# Side-chain changes at the interface of a minibinder with a DsbA family protein

The target was a DsbA family protein from an unclassified *Streptomyces*.

Target sequence: MSDSSPVPPTAPVVLDVWCELQCPDCRRSLEDLHALRARYGDRLELRLRHFPLEKHKHAFAAAQAAEEAAAQGQGWPYVEAVLARVQELERTGEPFLVDVARELGLDAEEFDTALIDGRHILIVDADQAEGKAIGVTGTPTYVIGGERLDGGQSQEGLRARVEEITDRLLAASGS

Starting binder sequence: SLREEIEELSMIVEVLLEERREEWQRLPPSSSESARRRRRRQRGSKLARLYSKLFRLKRELFAEEEAQQQ

Predicted structure:
Amino acid sequence: MSDSSPVPPTAPVVLDVWCELQCPDCRRSLEDLHALRARYGDRLELRLRHFPLEKHKHAFAAAQAAEEAAAQGQGWPYVEAVLARVQELERTGEPFLVDVARELGLDAEEFDTALIDGRHILIVDADQAEGKAIGVTGTPTYVIGGERLDGGQSQEGLRARVEEITDRLLAASGS
Amino acid sequence: SLREEIEELSMIVEVLLEERREEWQRLPPSSSESARRRRRRQRGSKLARLYSKLFRLKRELFAEEEAQQQ
Repeated sequence: MSDSSPVPPTAPVVLDVWCELQCPDCRRSLEDLHALRARYGDRLELRLRHFPLEKHKHAFAAAQAAEEAAAQGQGWPYVEAVLARVQELERTGEPFLVDVARELGLDAEEFDTALIDGRHILIVDADQAEGKAIGVTGTPTYVIGGERLDGGQSQEGLRARVEEITDRLLAASGS
Repeated sequence: SLREEIEELSMIVEVLLEERREEWQRLPPSSSESARRRRRRQRGSKLARLYSKLFRLKRELFAEEEAQQQ
């Protein structure tokens, strides 16, 4: 009746990144996120969790834009392109968000509509509410393996901690 | 006051958010899904406008509170 253990799960380790696209600290975190992606490949999944800060005029619109880009299959490329040009977002606002979509070959007409028709509000609102419930007060904030890591200024220590947790979780799940 | 306006608009937006959640849960699968998705998006435009207004008002409140802290 009893038999040997089942096949271990092959699901990736998940890194939740509470972020908003007008935040300069989130732009600075891209180097760490790129390094993590390069090190772990498909064994680490980066998930964007929306946390638009009220002090940033375009953060809410940019969160909706990121969700539409994800719906069109290019979520992270879009987020990275916007963050790399965060000063243009601050200066230009929603037209810049559509321009980036066009540059990536996304359906710009559908993108325009998505910014005004509320299709992504539930996801953005739910992410922000969950972030507040778990104590997120700023961006970026990382959650991995049940640990919350405030990602303000210490990027070198932050990436090392994420790597430590990732390695521990991969060793446990791969056993 | 700005706080009172935020509170009033928040109550309206919360009702609309709940209605939207219920709408998404009730939507059946169908061969005309794209048409039904378009209609849902159009009904969502009121929610989008009011949510955006609320976000702007909260930004204004944040700016007022920041100025008071100097």

All structures and outcomes described here were predicted by computation, and none was measured.

## The central aromatic residues and their neighbours

The first mutant, R21L/Y51L/F55A, scored far below the starting design, which served as the baseline. It could not be placed reliably on the target. In the baseline, Arg21 of binder helix 1 formed a salt bridge with target Asp125, Tyr51 of helix 2 hydrogen-bonded to the same carboxylate, and binder Phe55 covered target Pro52, Leu53, Glu54 and Phe60. Leucine offered neither polar interaction, and alanine probably left that surface uncovered.

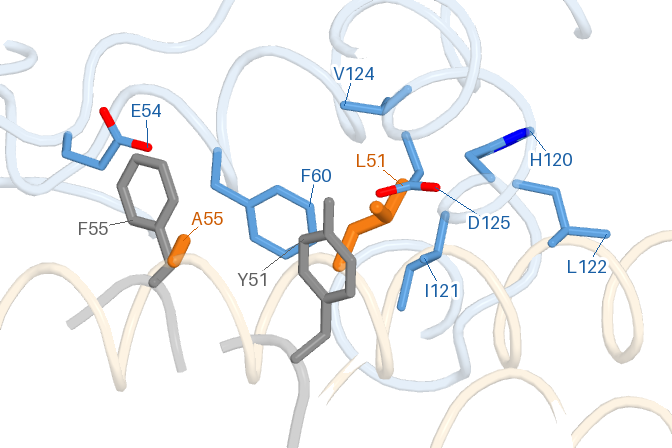
F55A and Y51L overlaid on the baseline pose near target Phe60, Ile121 and Asp125, with old side chains gray, new ones orange and target residues blue. These views use one predicted model apiece and draw its polar contacts as dashes; only those that persist from model to model count as bonds in the text.

L17I/F55L/R59I also scored far below the baseline and gave no dependable complex. Binder Leu17 had rested against target Asp125, and binder Arg59 against the target loop at Glu54, Lys55 and Lys57. Leucine kept position 55 hydrophobic but may have been a poor substitute for a broad, flat ring.

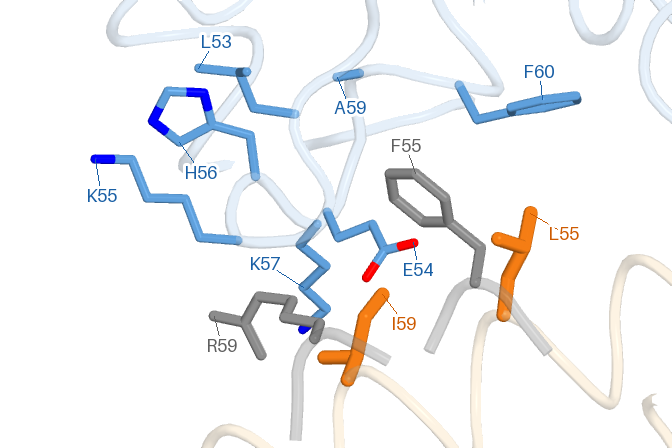
F55L and R59I beside target Leu53 to Lys57 and Phe60.

Combining R20D, Y51M and R59D gave a score far below the baseline, with an uncertain binding mode. The aspartates replaced long binder arginines that had reached target Leu122 and the loop, while methionine lacked the hydroxyl directed at target Asp125. Any of these losses could have contributed.

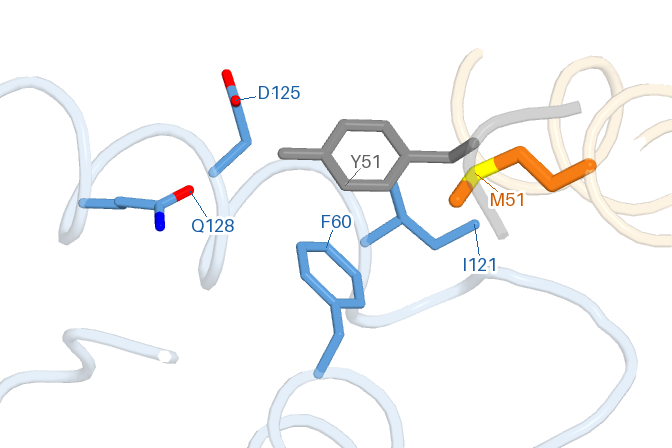
Y51M among target Phe60, Ile121, Asp125 and Gln128.

## The margins of helix 2

The mutant S45T/R56D/F62H scored above the baseline. Binder Thr45, like the serine before it, only grazed target Ile116 and Asp117. Position 56 had no persistent partner before or after, and binder His62 lay against target Lys55 as phenylalanine had. These contacts did not explain the gain. All three changes were carried forward in the new baseline.

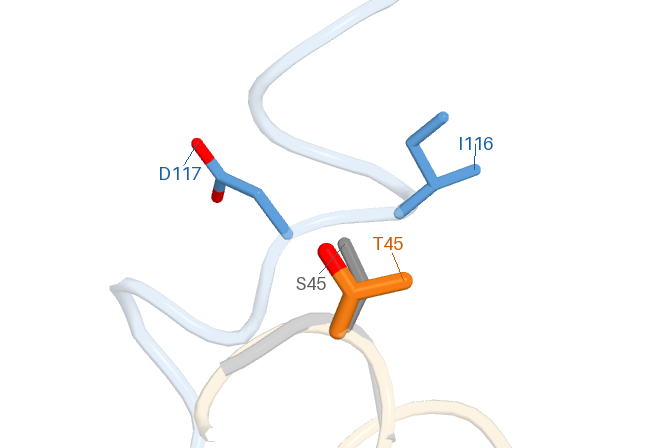
S45T next to target Ile116 and Asp117.

## The target helix around Leu122 and the loop around Lys55

R20A/Y51I/R59L scored far below this baseline. Binder Ala20 still touched target Leu122 but lost the arginine's hydrogen bond to the backbone of target Gly118. Binder Ile51 kept target Phe60 and Ile121 but not Asp125, suggesting that hydrophobic contact fulfilled only part of the tyrosine's role. At the loop, binder Leu59 retained only target Lys55, and binder Phe55 drew away from target Pro52 and Leu53.

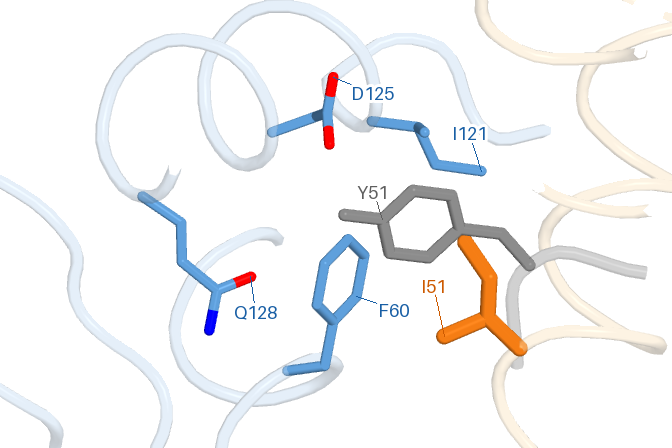
Y51I with target Phe60, Ile121 and Asp125.

With L17H, R20H and R59Y, the score again fell far below the baseline. No trustworthy complex emerged, so the cause remained unclear. The histidine rings may have fitted poorly where binder Leu17 had met target Asp125 and the flexible binder Arg20 had reached target Gly118 and Leu122.

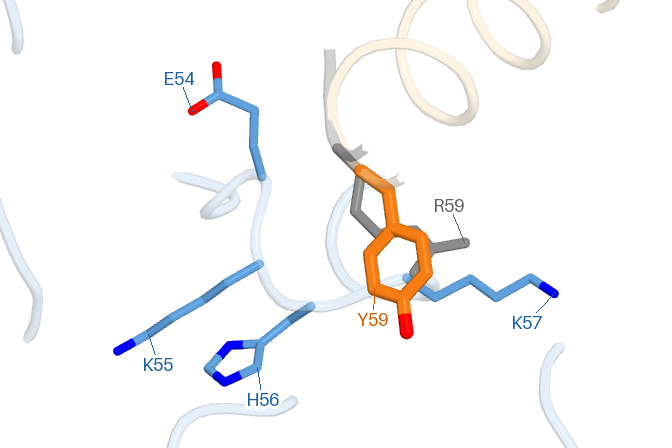
R59Y alongside target Glu54 to Lys57.

R21E/K58Q/R59K scored far below the baseline and had no well-defined placement. Binder Lys58 had touched target Glu54 while lying near the like charge of target Lys132. Any relief from neutralising it was apparently outweighed, perhaps because binder Glu21 put an acid where arginine had paired with target Asp125. Position 59 kept its positive charge.

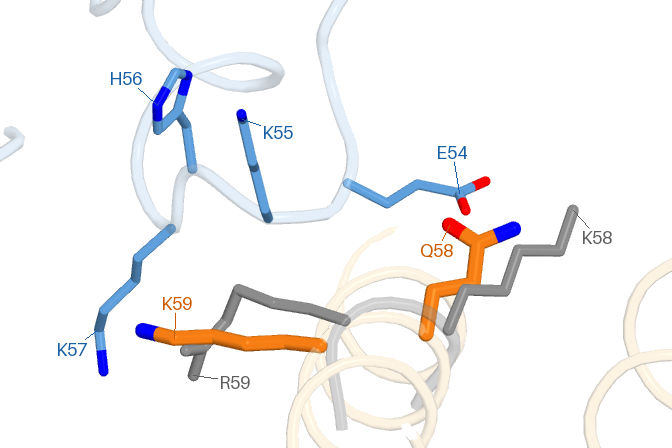
R59K and K58Q overlaid on the baseline pose beside target Glu54 to Lys57.

The changes R20K, L47V and K58E likewise scored far below the baseline, leaving the binder's orientation unresolved. Valine shortened the helix 2 side chain that had leaned on target Ile121, and binder Lys20 may not have reproduced the bond to target Gly118. Binder Glu58 could also have been repelled by target Glu54.

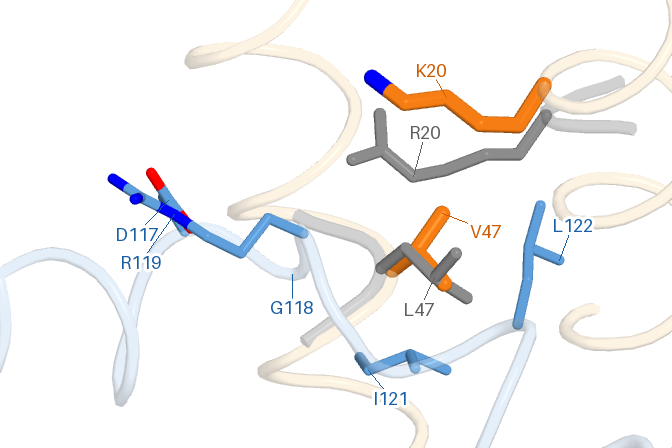
R20K and L47V overlaid on the baseline pose near target Gly118, Ile121 and Leu122.

## The target surface from Pro52 to Phe60

Y51A/F55W/R59Q scored far below the baseline. Binder Trp55 kept the phenylalanine's contacts and added hydrogen bonding to the backbone of target His56 and Lys57. Binder Asp56 and Lys58 also gained salt bridges with target Lys57 and Glu54, respectively. However, binder Ala51 reached only target Phe60, losing Ile121 and Asp125, and binder Gln59 touched only target Lys57. These losses presumably outweighed the new polar contacts.

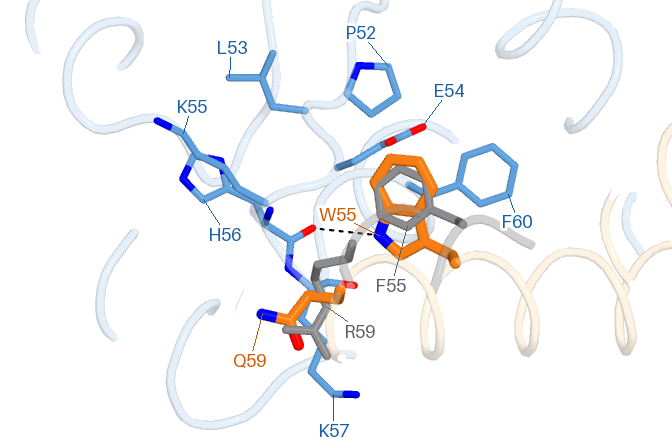
F55W and R59Q with target Pro52 to Lys57 and Phe60.

L50A/F55W/R59F scored above the baseline. Binder Trp55 made the same backbone hydrogen bonds, and the same salt bridges appeared, this time with binder Tyr51 intact. Tryptophan probably suited this site because it combined a broad hydrophobic face with an NH donor that phenylalanine lacked.

Binder Phe59 lay along target Lys55, His56 and Lys57, and its arrival removed a positive charge from beside target Lys57. Binder position 50 made no lasting contact as either leucine or alanine. No change was tested alone, so the credit belonged to the set, which was carried forward as the new baseline.

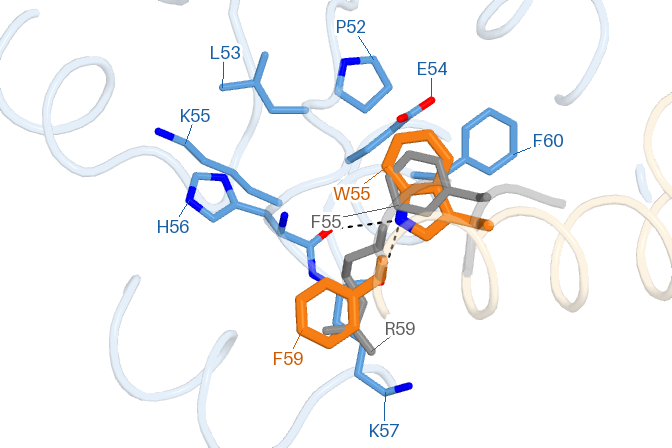
F55W and R59F with target Pro52 to Lys57 and Phe60.

Introducing L17F, R21E and F59K produced a score far below the updated baseline. The binder shifted: its Phe17 met target Arg119 and Leu122 instead of Asp125, its Glu21 had no stable partner, and its Lys59 touched only target Glu54. Binder Arg20 and Trp24 both left target Leu122. New contacts, including a salt bridge from binder Arg37 to target Asp107, evidently did not compensate.

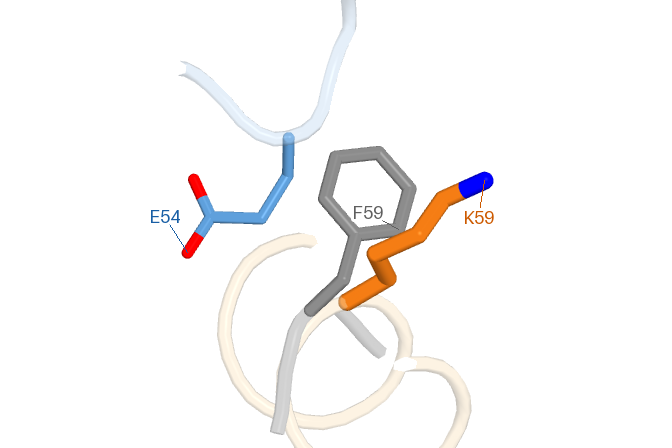
F59K near target Glu54, with the baseline binder overlaid on the new pose.

The mutant W55F/D56N/F59H scored about level with the baseline and was not adopted. Binder Phe55 covered the same surface without the tryptophan's hydrogen bonds, and binder Asn56 gave up the salt bridge to target Lys57. Binder His59 stayed against target Lys55 and Lys57 and hydrogen-bonded to the backbone of target Glu54, which may have offset those losses.

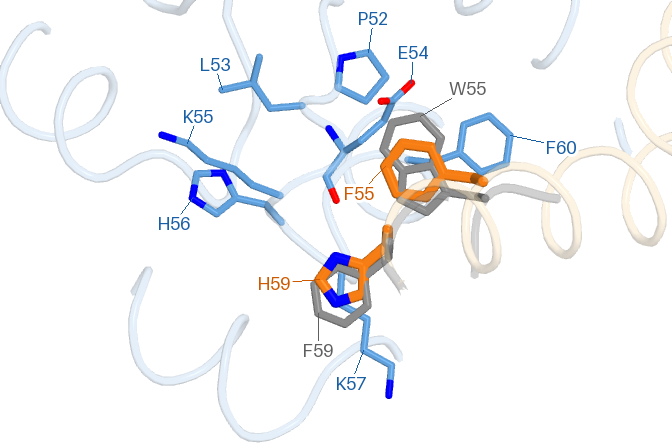
W55F and F59H beside target Pro52 to Lys57 and Phe60.

## Helix 2 between target Ile121 and the loop

L47W/A48E/W55M scored far below the baseline, and its complex was too uncertain to interpret. Tryptophan may have been too bulky beside target Ile121. Glutamate added size and charge where binder Ala48 had skimmed target Ile116, Asp117, Gly118 and Ile121, while methionine removed both the ring and the donor from binder position 55.

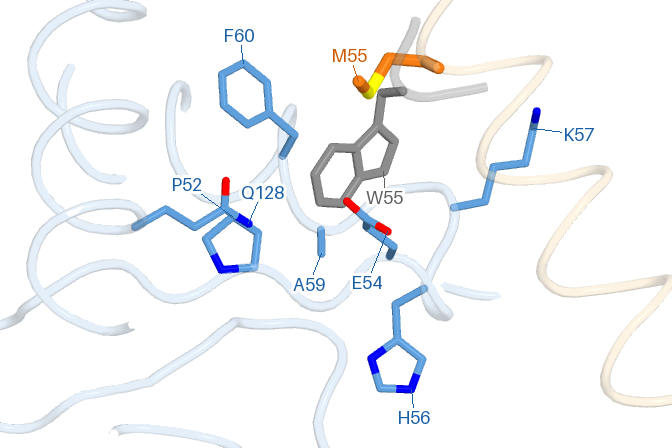
W55M overlaid on the baseline pose near target Pro52, His56, Lys57 and Phe60.

For L47D/K58H/F59Y, the score was also far below the baseline. Binder Tyr59 preserved the phenylalanine's contacts, and binder His58 replaced the salt bridge to target Glu54 with a hydrogen bond. Binder Asp47 scarcely reached target Ile121, consistent with a short acid being a poor partner for a hydrocarbon side chain. On helix 1, binder Trp24 lost target Leu122, and binder Leu17 moved from target Asp125 to Leu122.

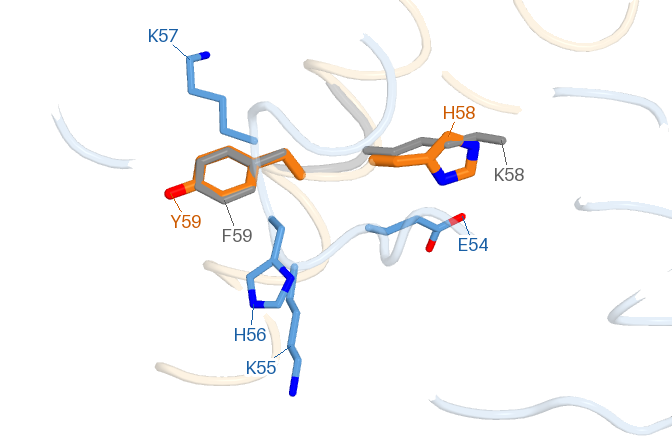
F59Y and K58H along target Glu54 to Lys57.

Together, G44K, W55Q and H62D scored far below the baseline. Binder Lys44 only brushed target Asp117, and binder Asp62 remained against target Lys55. The clearest difference was at binder Gln55, which kept target Phe60 but lost the loop contacts, suggesting that a polar group could not replace the ring. The salt bridge from binder Asp56 to target Lys57 also disappeared.

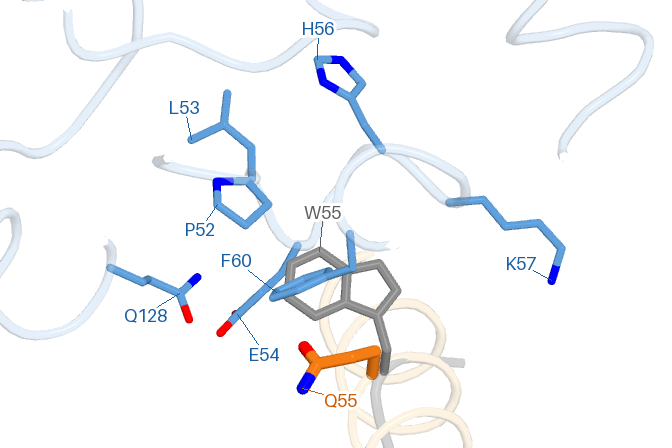
W55Q with target Pro52, Leu53, Glu54 and Phe60.

## The contacts around target Asp125

L17P/Y51M/K58R scored far below the baseline. Binder Met51 retained target Phe60 and Ile121 without bonding to Asp125, and binder Arg58 touched target Glu54 without a salt bridge. Binder Pro17 met target Leu122 instead of Asp125. Lacking a backbone NH, proline may have distorted helix 1, where binder Arg20 and Arg21 lost target Leu122 and Arg21 lost its salt bridge.

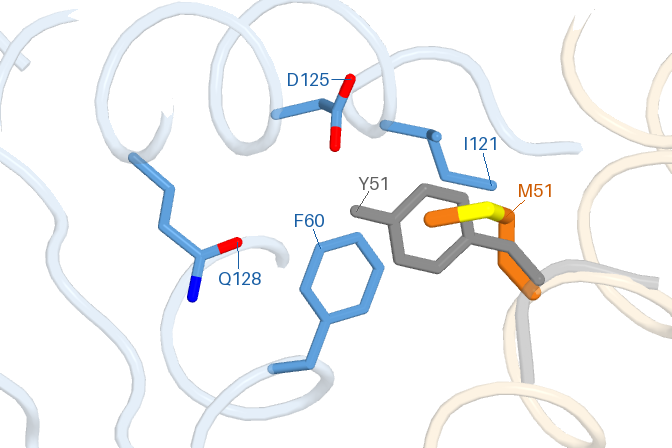
Y51M near target Phe60, Ile121 and Asp125.

The combination R21Q/L47H/Y51E left the score far below the baseline. Binder His47 and Glu51 still touched target Ile121, but Glu51 now presented a negative charge to target Asp125 in place of a hydrogen bond. Binder Gln21 had no consistent contact, and binder Arg20 and Trp24 parted from target Leu122. Repulsion and the lost salt bridge plausibly loosened this side of the interface.

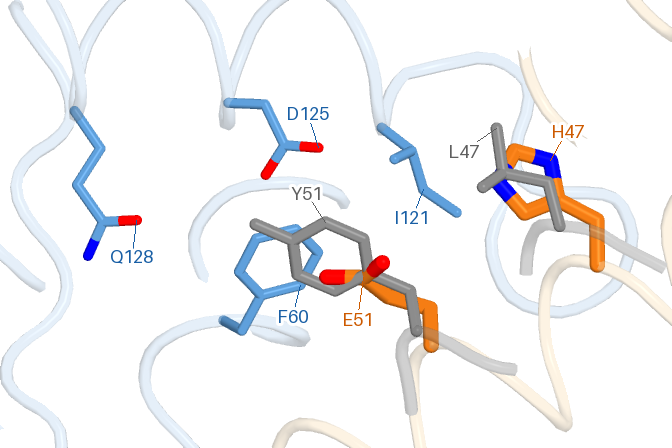
Y51E and L47H with target Phe60, Ile121 and Asp125.

## The target surfaces near Gly118 and His56

R20L/G44S/W55H scored below the baseline, though not far below. Binder Leu20 maintained contact with target Leu122, and binder Ser44 stayed at the fringe of target Asp117 and Gly118. Binder His55 kept target Phe60 and a hydrogen bond to the backbone of target His56, but no longer reached target Pro52, Leu53, Glu54 or Lys57. The smaller ring seemed to do only part of the tryptophan's work.

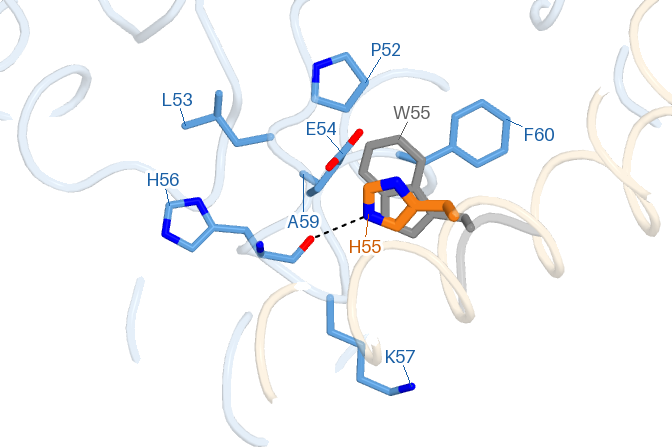
W55H among target Pro52, Leu53, Glu54, His56 and Phe60.

## The whole interface

The best design carried S45T, L50A, F55W, R56D, R59F and F62H. It scored far above the starting design, and its interface was predicted with confidence.

Final binder sequence: SLREEIEELSMIVEVLLEERREEWQRLPPSSSESARRRRRRQRGTKLARAYSKLWDLKFELHAEEEAQQQ

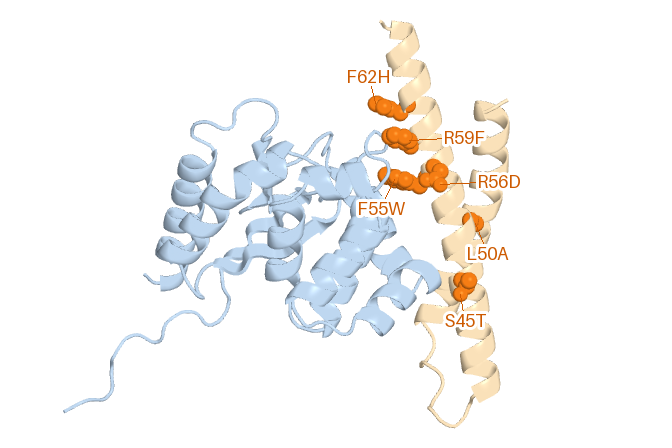
The final complex, with the target pale blue, the binder pale orange and side chains that differ from the start as orange spheres.

Because changes always came in groups, the preferences of single positions were inferred. At the target helix, the predictions favored binder Tyr51, with its ring against target Phe60 and Ile121 and its hydroxyl at target Asp125, together with a positive binder Arg21 facing the same acid. Binder Leu47 supplied a medium-sized hydrophobic partner for target Ile121, binder Leu17 lay against target Asp125, and binder Arg20 and Trp24 covered target Leu122. Every mutant that altered binder position 17, 21, 47 or 51 scored far below its baseline.

At the target loop, the predictions favored a large aromatic residue at binder position 55, either tryptophan, which also bonded to the backbone, or phenylalanine. Phenylalanine or histidine served at binder position 59, and histidine at 62. Binder Lys58 and Asp56 complemented target Glu54 and Lys57, although the Asp56 bridge appeared replaceable. The predictions disfavored acids facing target Asp125, Glu54 or Ile121, non-aromatic side chains at binder positions 51 and 55, proline within helix 1, and new loop contacts gained at the expense of those around target Asp125.